# Mutating an antibody Fv against a Ferrimonas DUF3718 domain-containing protein

Target sequence: MKALLLGAIMALGCSTMAVAETRSIVAADDSMETRVCVQAATIPMRRFSKALRHNRLDYKIIGKHLRCNNEAVATFAARYNSDDRVANRLARYSNEEVRTKVKITELASLSGTLVISAN

Starting Fv: VH: EVKLVESGGGLGQPGGSLRLSCATSGFTSSSGEMNWARQPPGKALEWLGFINLFANIITTEYSASVKGRFTISRDNSQGILYLQMNTLRAEDSATYYCARREFDGLVYWGQGTSVTVSS VL: DVLMTQTPLSLPVSLGDQASISCRFSQSLLDSDGNDLLEWYLQKSGQSPKLLIYKVSNRFSGVPDRFSGSGSGTDFTLKISRVEAEDLGVYYCFQPFQKTSTFGGGTKLEIK

Structure prediction before any mutation:
């Protein structure tokens, strides 16, 4: 890819790979738990797995114990992450029934600001 | 400003015990990974173990050289990390460091505390 | 488990030379998702270690661009393009993310 060629120009249209919605995402605090919740909602599985490893975490620990916006992280990831594999891997370890393929009604509510808290 | 300060080093007896402390300041969150490492005079660094706090779950791991003899614990209310060293051996003589992991690695290190175990 | 070998143990140089330090593993560090992680540290005489490189090739904040990390799987390298006096000391590779963590045996970068 000729990204270097377009370095200055990419700065003007740099959101090119942001095929994402216009949703604003705001972390409620700077804790490690909140950071992992944000990642579970926003990054694809390969990058998420690397981030977990970097912090001595795995899908079992967080799938069983981490809550994001008052729901199990697997359900939270299913709601917000376009990569279904994140939620599917987390759901194997969740203590709750998990809706790993969340349907349209919740996606429509994502057009505003999403505040994410690990609780 | 983040600071780590080790203390509790000194002279130990073979078969005896020592407890090292690492006072932490400048952190607002108790979550995260704390590490102990040591370095005998003139020798290489040796990683000893970590304690990680995430989603109220504590996990620890130890190097084979100290597993079963050393224990890492923390007092989150005081921000103090501990290394309990039991069944001391002459080869435990070293400078002991605590270190805190951030996403980019072991970013914060203390200045070290010296332990000498008489032979 | 996985054996880790850092070479050379001593690396005498003249100022301005290029230096290269190797860290090798008996088994690949790549996980099933194609990720590996390795860090490099410098310990100057009388000081605590300082982070230089994380995630194989990323320079930590404030580290000069004459330091570069590379590699994947079993074979990782730290290069210093033009050694300066402030670069002298002992370098360690560090694998942080197997069940336990391990420092390499160290490489002393010293003047000839």
């Amino acid at each position: 890819m000729k990204a270097l060629l377009l370095g200055a120009i990419m700065a003007l249209g740099c959101s090119t790979m942001a095929v994402a919605e216009t949703r604003s995402i705001v972390a409620a605090d700077d804790s490690m738990e909140t950071r992992v919740c944000v990642q579970a909602a926003t990054i694809p599985m390969r990058r998420f797995s690397k981030a977990l490893r970097h912090n001595r975490l795995d899908y079992k620990i967080i799938g069983k114990h981490l809550r994001c916006n008052n729901e199990a992280v697997a359900t939270f990831a299913a709601r917000y992450n376009s990569d279904d594999r994140v939620a599917n891997r987390l759901a194997r370890y969740s203590n709750e029934e998990v809706r790993t393929k969340v349907k349209i009604t919740e996606l429509a509510s994502l057009s505003g600001t999403l505040v994410i808290s690990a609780n | 400003e983040v600071k780590l300060v080790e203390s509790g080093g000194g002279l130990g007896q073979p078969g005896g015990s020592l407890r090292l402390s690492c006072a932490t300041s400048g952190f607002t969150s108790s979550s995260g990974e704390m590490n102990w490492a040591r370095q005998p005079p003139g020798k290489a660094l040796e990683w000893l173990g970590f304690i990680n706090l995430f989603a109220n779950i504590i996990t620890t791991e130890y190097s084979a050289s100290v597993k079963g003899r050393f224990t890492i614990s923390r007092d989150n209310s005081q921000g103090i990390l501990y290394l309990q060293m039991n069944t001391l051996r002459a080869e435990d003589s070293a400078t002991y460091y605590c270190a805190r992991r951030e996403f980019d690695g072991l970013v914060y290190w203390g200045q070290g505390t010296s332990v000498t175990v008489s032979s | 488990d996985v054996l880790m070998t850092q070479t050379p143990l001593s690396l005498p140089v003249s100022l301005g030379d290029q230096a290269s330090i190797s860290c090798r593993f008996s088994q690949s560090l790549l996980d099933s998702d194609g990720n590996d992680l390795l860090e490099w540290y410098l310990q100057k005489s009388g000081q605590s270690p300082k982070l230089l490189i994380y995630k194989v090739s990323n320079r930590f904040s404030g580290v000069p661009d004459r330091f570069s990390g590379s590699g994947s799987g079993t074979d990782f390298t730290l290069k210093i393009s033009r050694v300066e006096a402030e670069d002298l000391g002992v370098y360690y590779c560090f694998q942080p993310f197997q069940k336990t963590s391990t420092f390499g045996g160290g490489t002393k970068l010293e003047i000839k």

The site is largely helical. Target Met32, Val36, Leu57, Ile62 and Leu66 form a hydrophobic patch that initially meets VH Phe54. Nearby is a basic stretch containing target Lys50, Arg53, His54 and Arg56, which both antibody chains reach. Residues are numbered sequentially along each chain.

All complexes here are models, and the outcomes drawn from them are predictions, not measurements. Each design is compared with the reference, the best design up to that point.

## VL L37F

L37F, in CDR-L1, has a positive predicted effect. Leu37 lies against target Lys50 and His54, whereas the phenylalanine concentrates on His54, perhaps offering its imidazole a better surface. Elsewhere, VH Asn52 gains contact with target Arg56, and VH Phe103 loses a backbone hydrogen bond to His54. The mutation enters the reference.

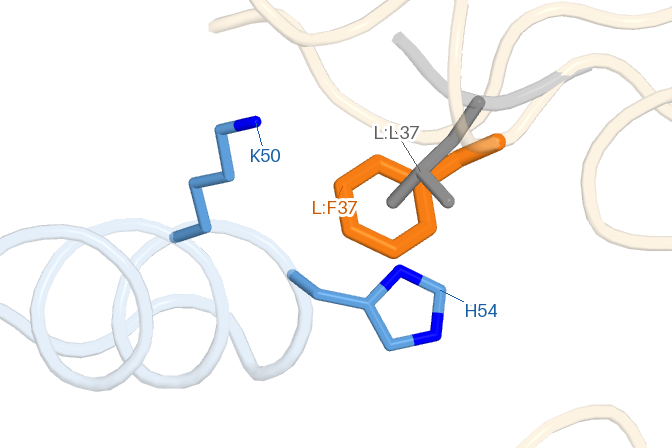
VL L37F beside target Lys50 and His54, with the old binder overlaid on the new pose, the old side chain gray, the new one orange and target residues blue. Only one of the repeated predictions is pictured each time, with dashes for its possible hydrogen bonds; the discussion ignores those that don't recur across predictions.

## VL P96W

With P96W in CDR-L3, the design ranks better. Proline contributes a backbone hydrogen bond to target Arg56; tryptophan instead rests against His54, which VL Phe97 stops touching. VL Asp36 also gains contact with target Lys50. The broad indole plausibly covers the histidine well enough to outweigh the lost bond, and Trp96 is carried forward.

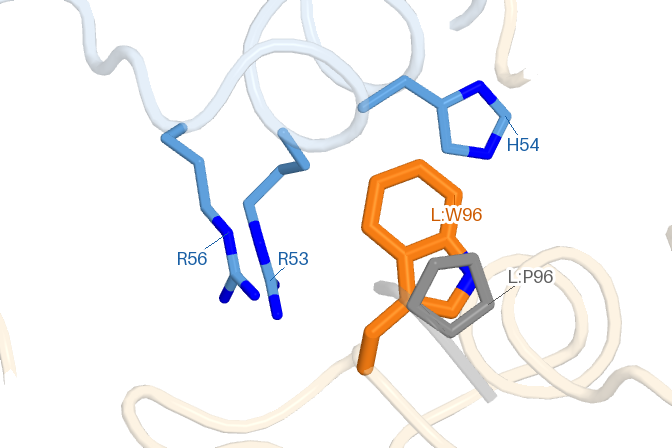
VL P96W with target Arg53, His54 and Arg56.

## VH S30N

The predicted effect of S30N, in CDR-H1, is negative. Neither serine nor asparagine holds a lasting contact with the target. However, VH Phe103 loses target Met32, Arg35 and Asn55, while VL Lys55 gains His54. The cost may be indirect, but nothing local explains it. Ser30 stays.

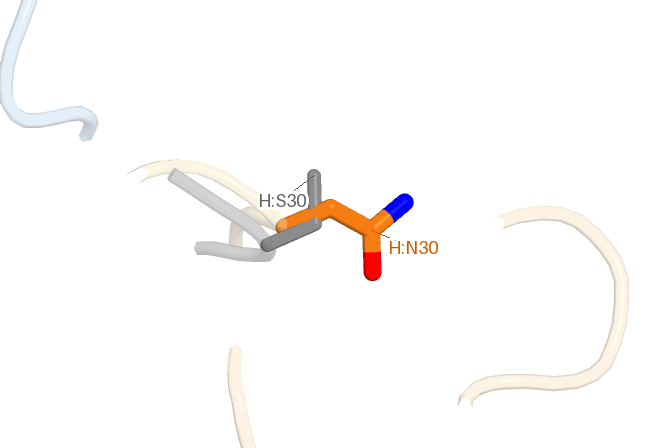
VH S30N, with no target residue near enough to draw.

## VH F103W

F103W, in CDR-H3, ranks worse. The reference phenylalanine nestles among target Met32, Arg35, Gln39 and Asn55, and tryptophan keeps none of these contacts reliably, suggesting that it is too bulky. VH Arg101 also comes close to target Arg56, pairing like charges, and VH Ala55 loses target His65. Phe103 is retained.

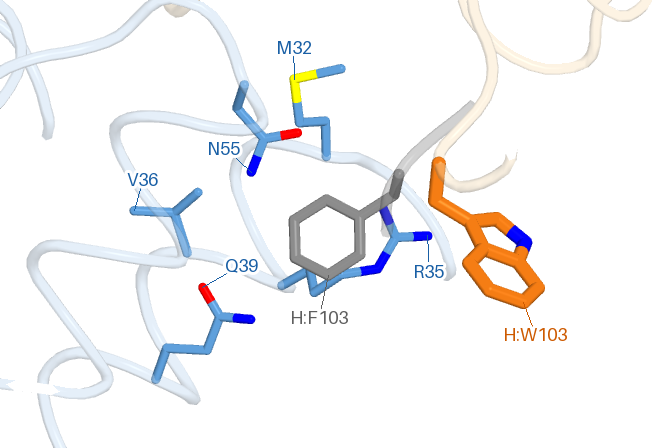
VH F103W with target Met32, Arg35, Val36, Gln39 and Asn55.

## VH I57L

For I57L, in CDR-H2, the predicted effect is negative. Isoleucine leans on target His65, while leucine touches Ile61 instead. The two side chains match in size and are both hydrophobic, so the position of the branch probably matters for reaching the histidine. The reference keeps Ile57.

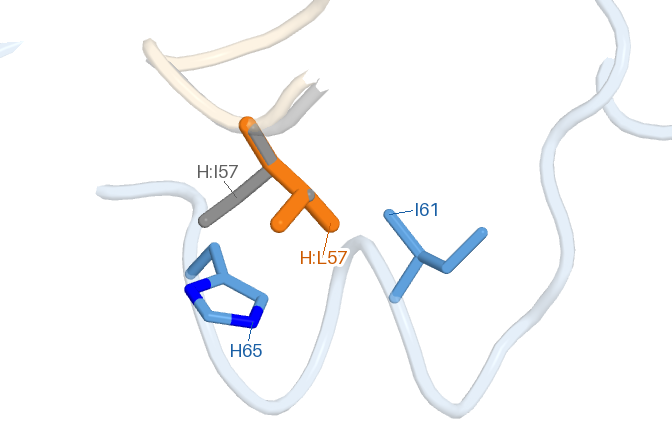
VH I57L with target Ile61 and His65.

## VH T28S

T28S, in CDR-H1, leaves the ranking about the same. Both residues only graze target Asp30, so the threonine methyl seems to contribute little at this edge of the interface. The mutation is not taken up.

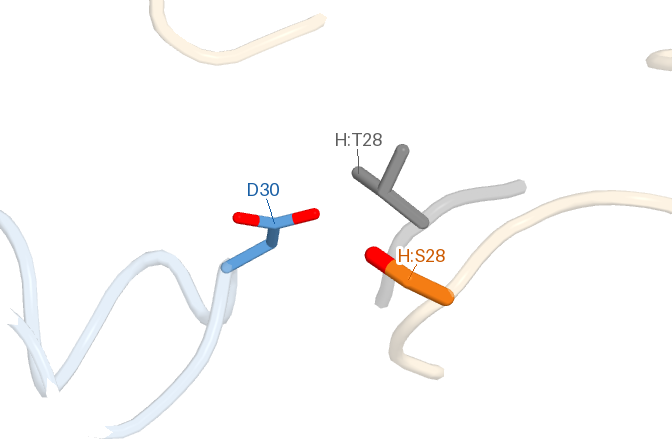
VH T28S near target Asp30.

## VL D33M

The predicted effect of D33M, in CDR-L1, is neutral. Aspartate forms salt bridges with target Arg46 and Lys50; methionine gives these up and lies along Ser49 and Lys50. Nonpolar contact may compensate, or the exposed salt bridges may be worth little in water. Asp33 remains.

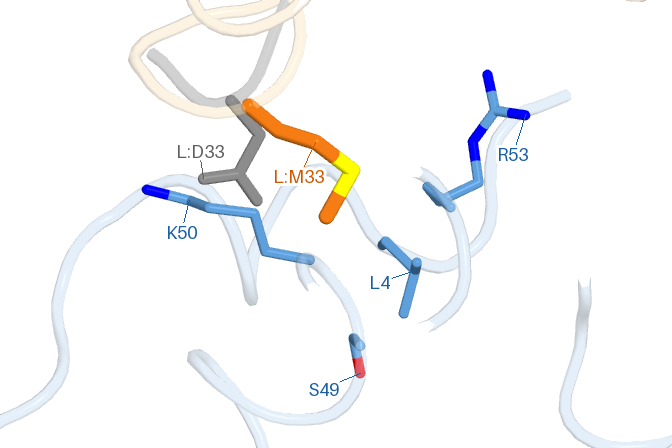
VL D33M with target Leu4, Ser49, Lys50 and Arg53, the old binder overlaid on the new pose.

## VH F103Y

The design carrying F103Y ranks worse. Of the CDR-H3 phenylalanine's partners, target Met32, Arg35, Gln39 and Asn55, tyrosine keeps only Arg35, although VL Lys55 gains target His54. Together with the tryptophan result, this suggests a spot with little room for anything larger or more polar than a phenyl ring. Phe103 stays.

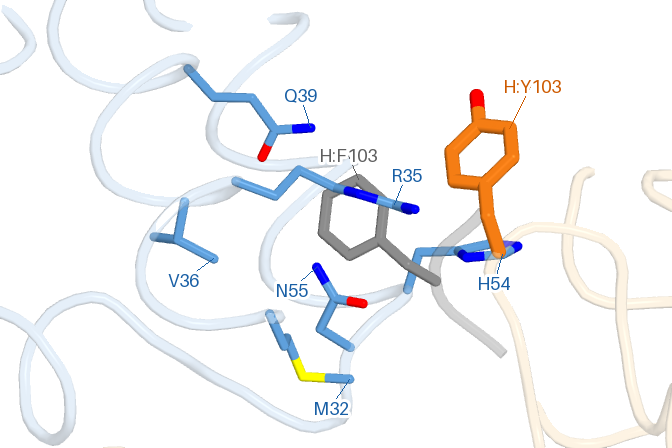
VH F103Y with target Met32, Arg35, Val36, Gln39, His54 and Asn55.

## VH N52L

N52L, in CDR-H2, ranks better. Asparagine hydrogen-bonds to the backbone of target Asn55 and touches Arg56. Leucine sacrifices that bond, keeps Arg56 and adds Met32 and Leu57, probably extending the hydrophobic cluster around VH Phe54. The gain comes despite VL Asp33 and Phe97 losing contact with target Lys50 and Arg53, respectively. Leu52 joins the reference.

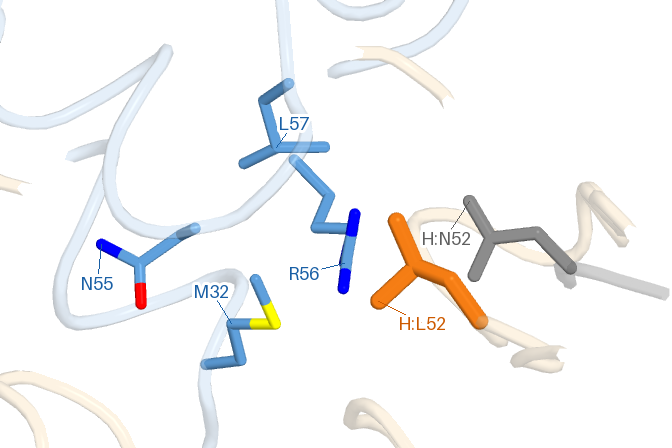
VH N52L with target Met32, Asn55, Arg56 and Leu57.

## VL K99P

K99P, in CDR-L3, makes no appreciable difference to the ranking. Both residues hydrogen-bond to target Arg56 through their backbone, which likely explains why the side chain can change so much. VL Asp33 regains target Lys50, but the reference is unchanged.

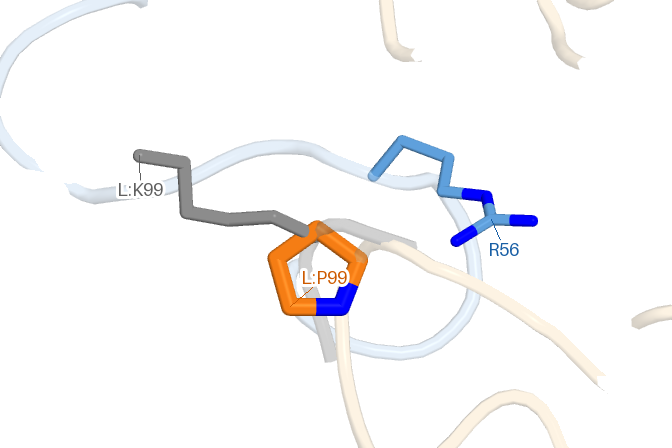
VL K99P with target Arg56.

## VL S32R

For S32R, in CDR-L1, the predicted effect is neutral. Serine brushes target Lys50 and arginine brushes Arg46, with VL Asp33 again picking up Lys50. The position appears too peripheral for the added charge to matter, and Ser32 is kept.

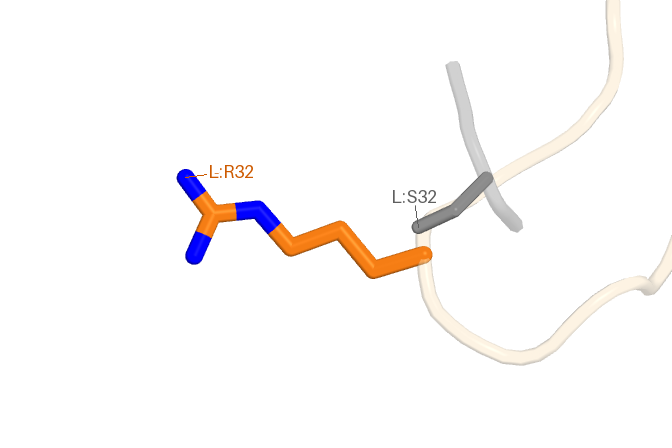
VL S32R, with no target residue within drawing range.

## VL F37V

F37V ranks about level with the reference. The CDR-L1 phenylalanine now contacts target Arg53 and His54, while valine only skims His54. Given the earlier gain from L37F, the contacts do not explain this tolerance. Trp96 may have made the ring less necessary by covering the same histidine, but that is untested. Phe37 stays.

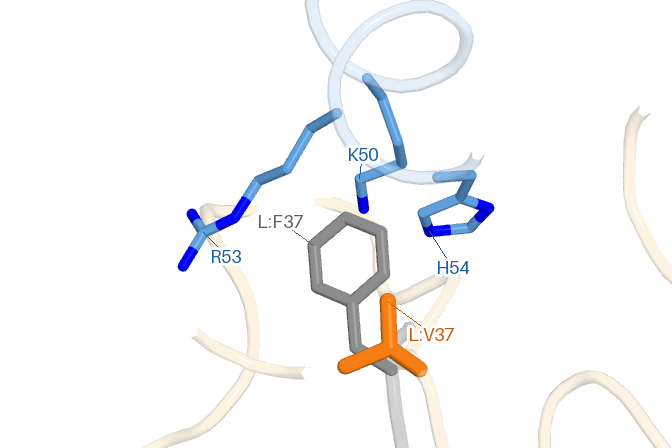
VL F37V with target Lys50, Arg53 and His54.

## VL D31R

Reversing a CDR-L1 charge with D31R has a neutral predicted effect. The salt bridge to target Arg53 disappears, and arginine finds no stable partner. VL Asp33 also pairs with Arg53 in the reference, so the bridge may be redundant. The mutation is set aside.

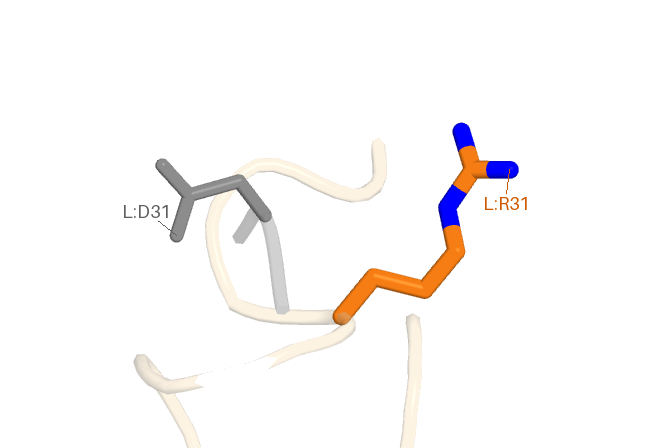
VL D31R, the old binder overlaid on the new pose, with no target residue close enough to show.

## VL D33K

With D33K, the ranking is essentially unchanged. The aspartate's salt bridge to target Arg53 is lost, and lysine makes no persistent contact. As with methionine, this CDR-L1 position seems not to need its negative charge. VH Phe103 also loses target Arg35, Gln39 and Asn55, a warning that those contacts alone do not determine the outcome. Asp33 is retained.

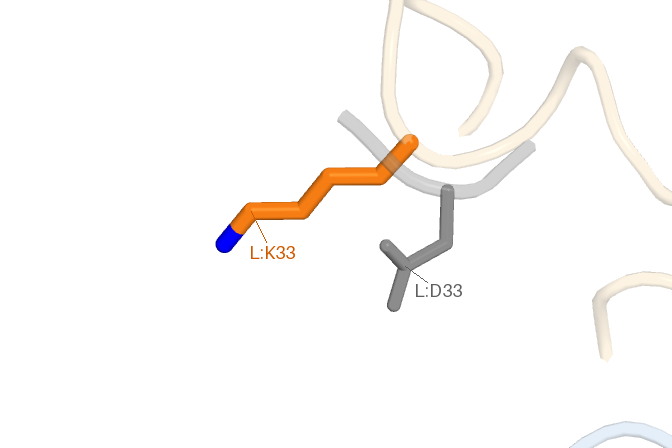
VL D33K, the old binder overlaid on the new pose, with no target residue near enough to appear.

## VH F50W

The predicted effect of F50W, in CDR-H2, is neutral. Either ring lies against target Arg56, and VL Asp33 regains target Lys50. An aromatic face suits an arginine, but a larger one apparently adds nothing. Phe50 remains.

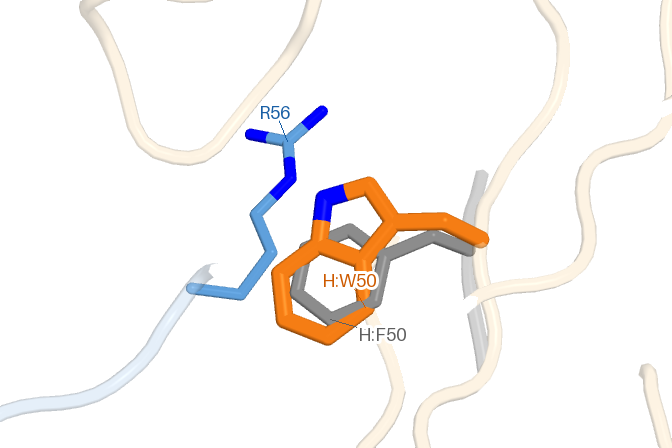
VH F50W with target Arg56.

## The resulting Fv

The best design overall combines VL L37F, VL P96W and VH N52L. It ranks far better than the start, and its interface is predicted with confidence.

Final Fv: VH: EVKLVESGGGLGQPGGSLRLSCATSGFTSSSGEMNWARQPPGKALEWLGFILLFANIITTEYSASVKGRFTISRDNSQGILYLQMNTLRAEDSATYYCARREFDGLVYWGQGTSVTVSS VL: DVLMTQTPLSLPVSLGDQASISCRFSQSLLDSDGNDFLEWYLQKSGQSPKLLIYKVSNRFSGVPDRFSGSGSGTDFTLKISRVEAEDLGVYYCFQWFQKTSTFGGGTKLEIK

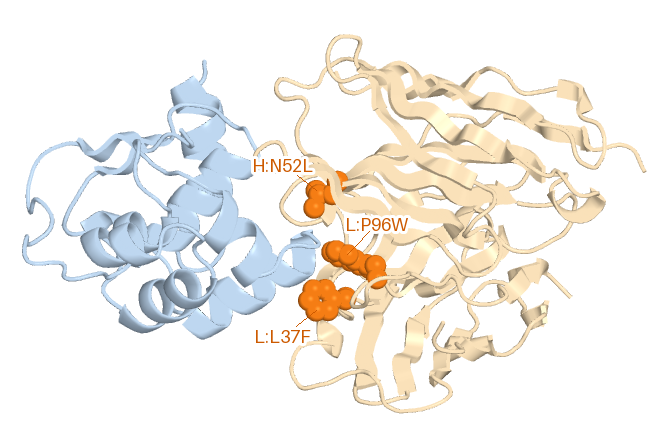
The final complex, with the target pale blue, the binder pale orange and side chains that differ from the start as orange spheres.

## What this target wants from a binder

The predictions favor nonpolar coverage of two areas. At the target's hydrophobic patch, they prefer leucine to asparagine at VH 52, next to the untested but extensively engaged VH Phe54. At target His54, they favor tryptophan at VL 96. Phenylalanine at VL 37 also helps, although valine does about as well in the final background.

Target Arg56 is a hub in the model. It meets an acid at VH Glu33, aromatic rings at VH Phe50 and VL Trp96, and hydrogen bonds from VL Ser101 and the backbone of VL Gln98 and Lys99.

The predictions argue against tyrosine or tryptophan at VH 103, leucine at VH 57 and asparagine at VH 30, favoring the original phenylalanine, isoleucine and serine. Despite the basic surface, individual charge changes at VL 31 to 33 matter little. Close hydrophobic fit is the more promising route to higher predicted affinity.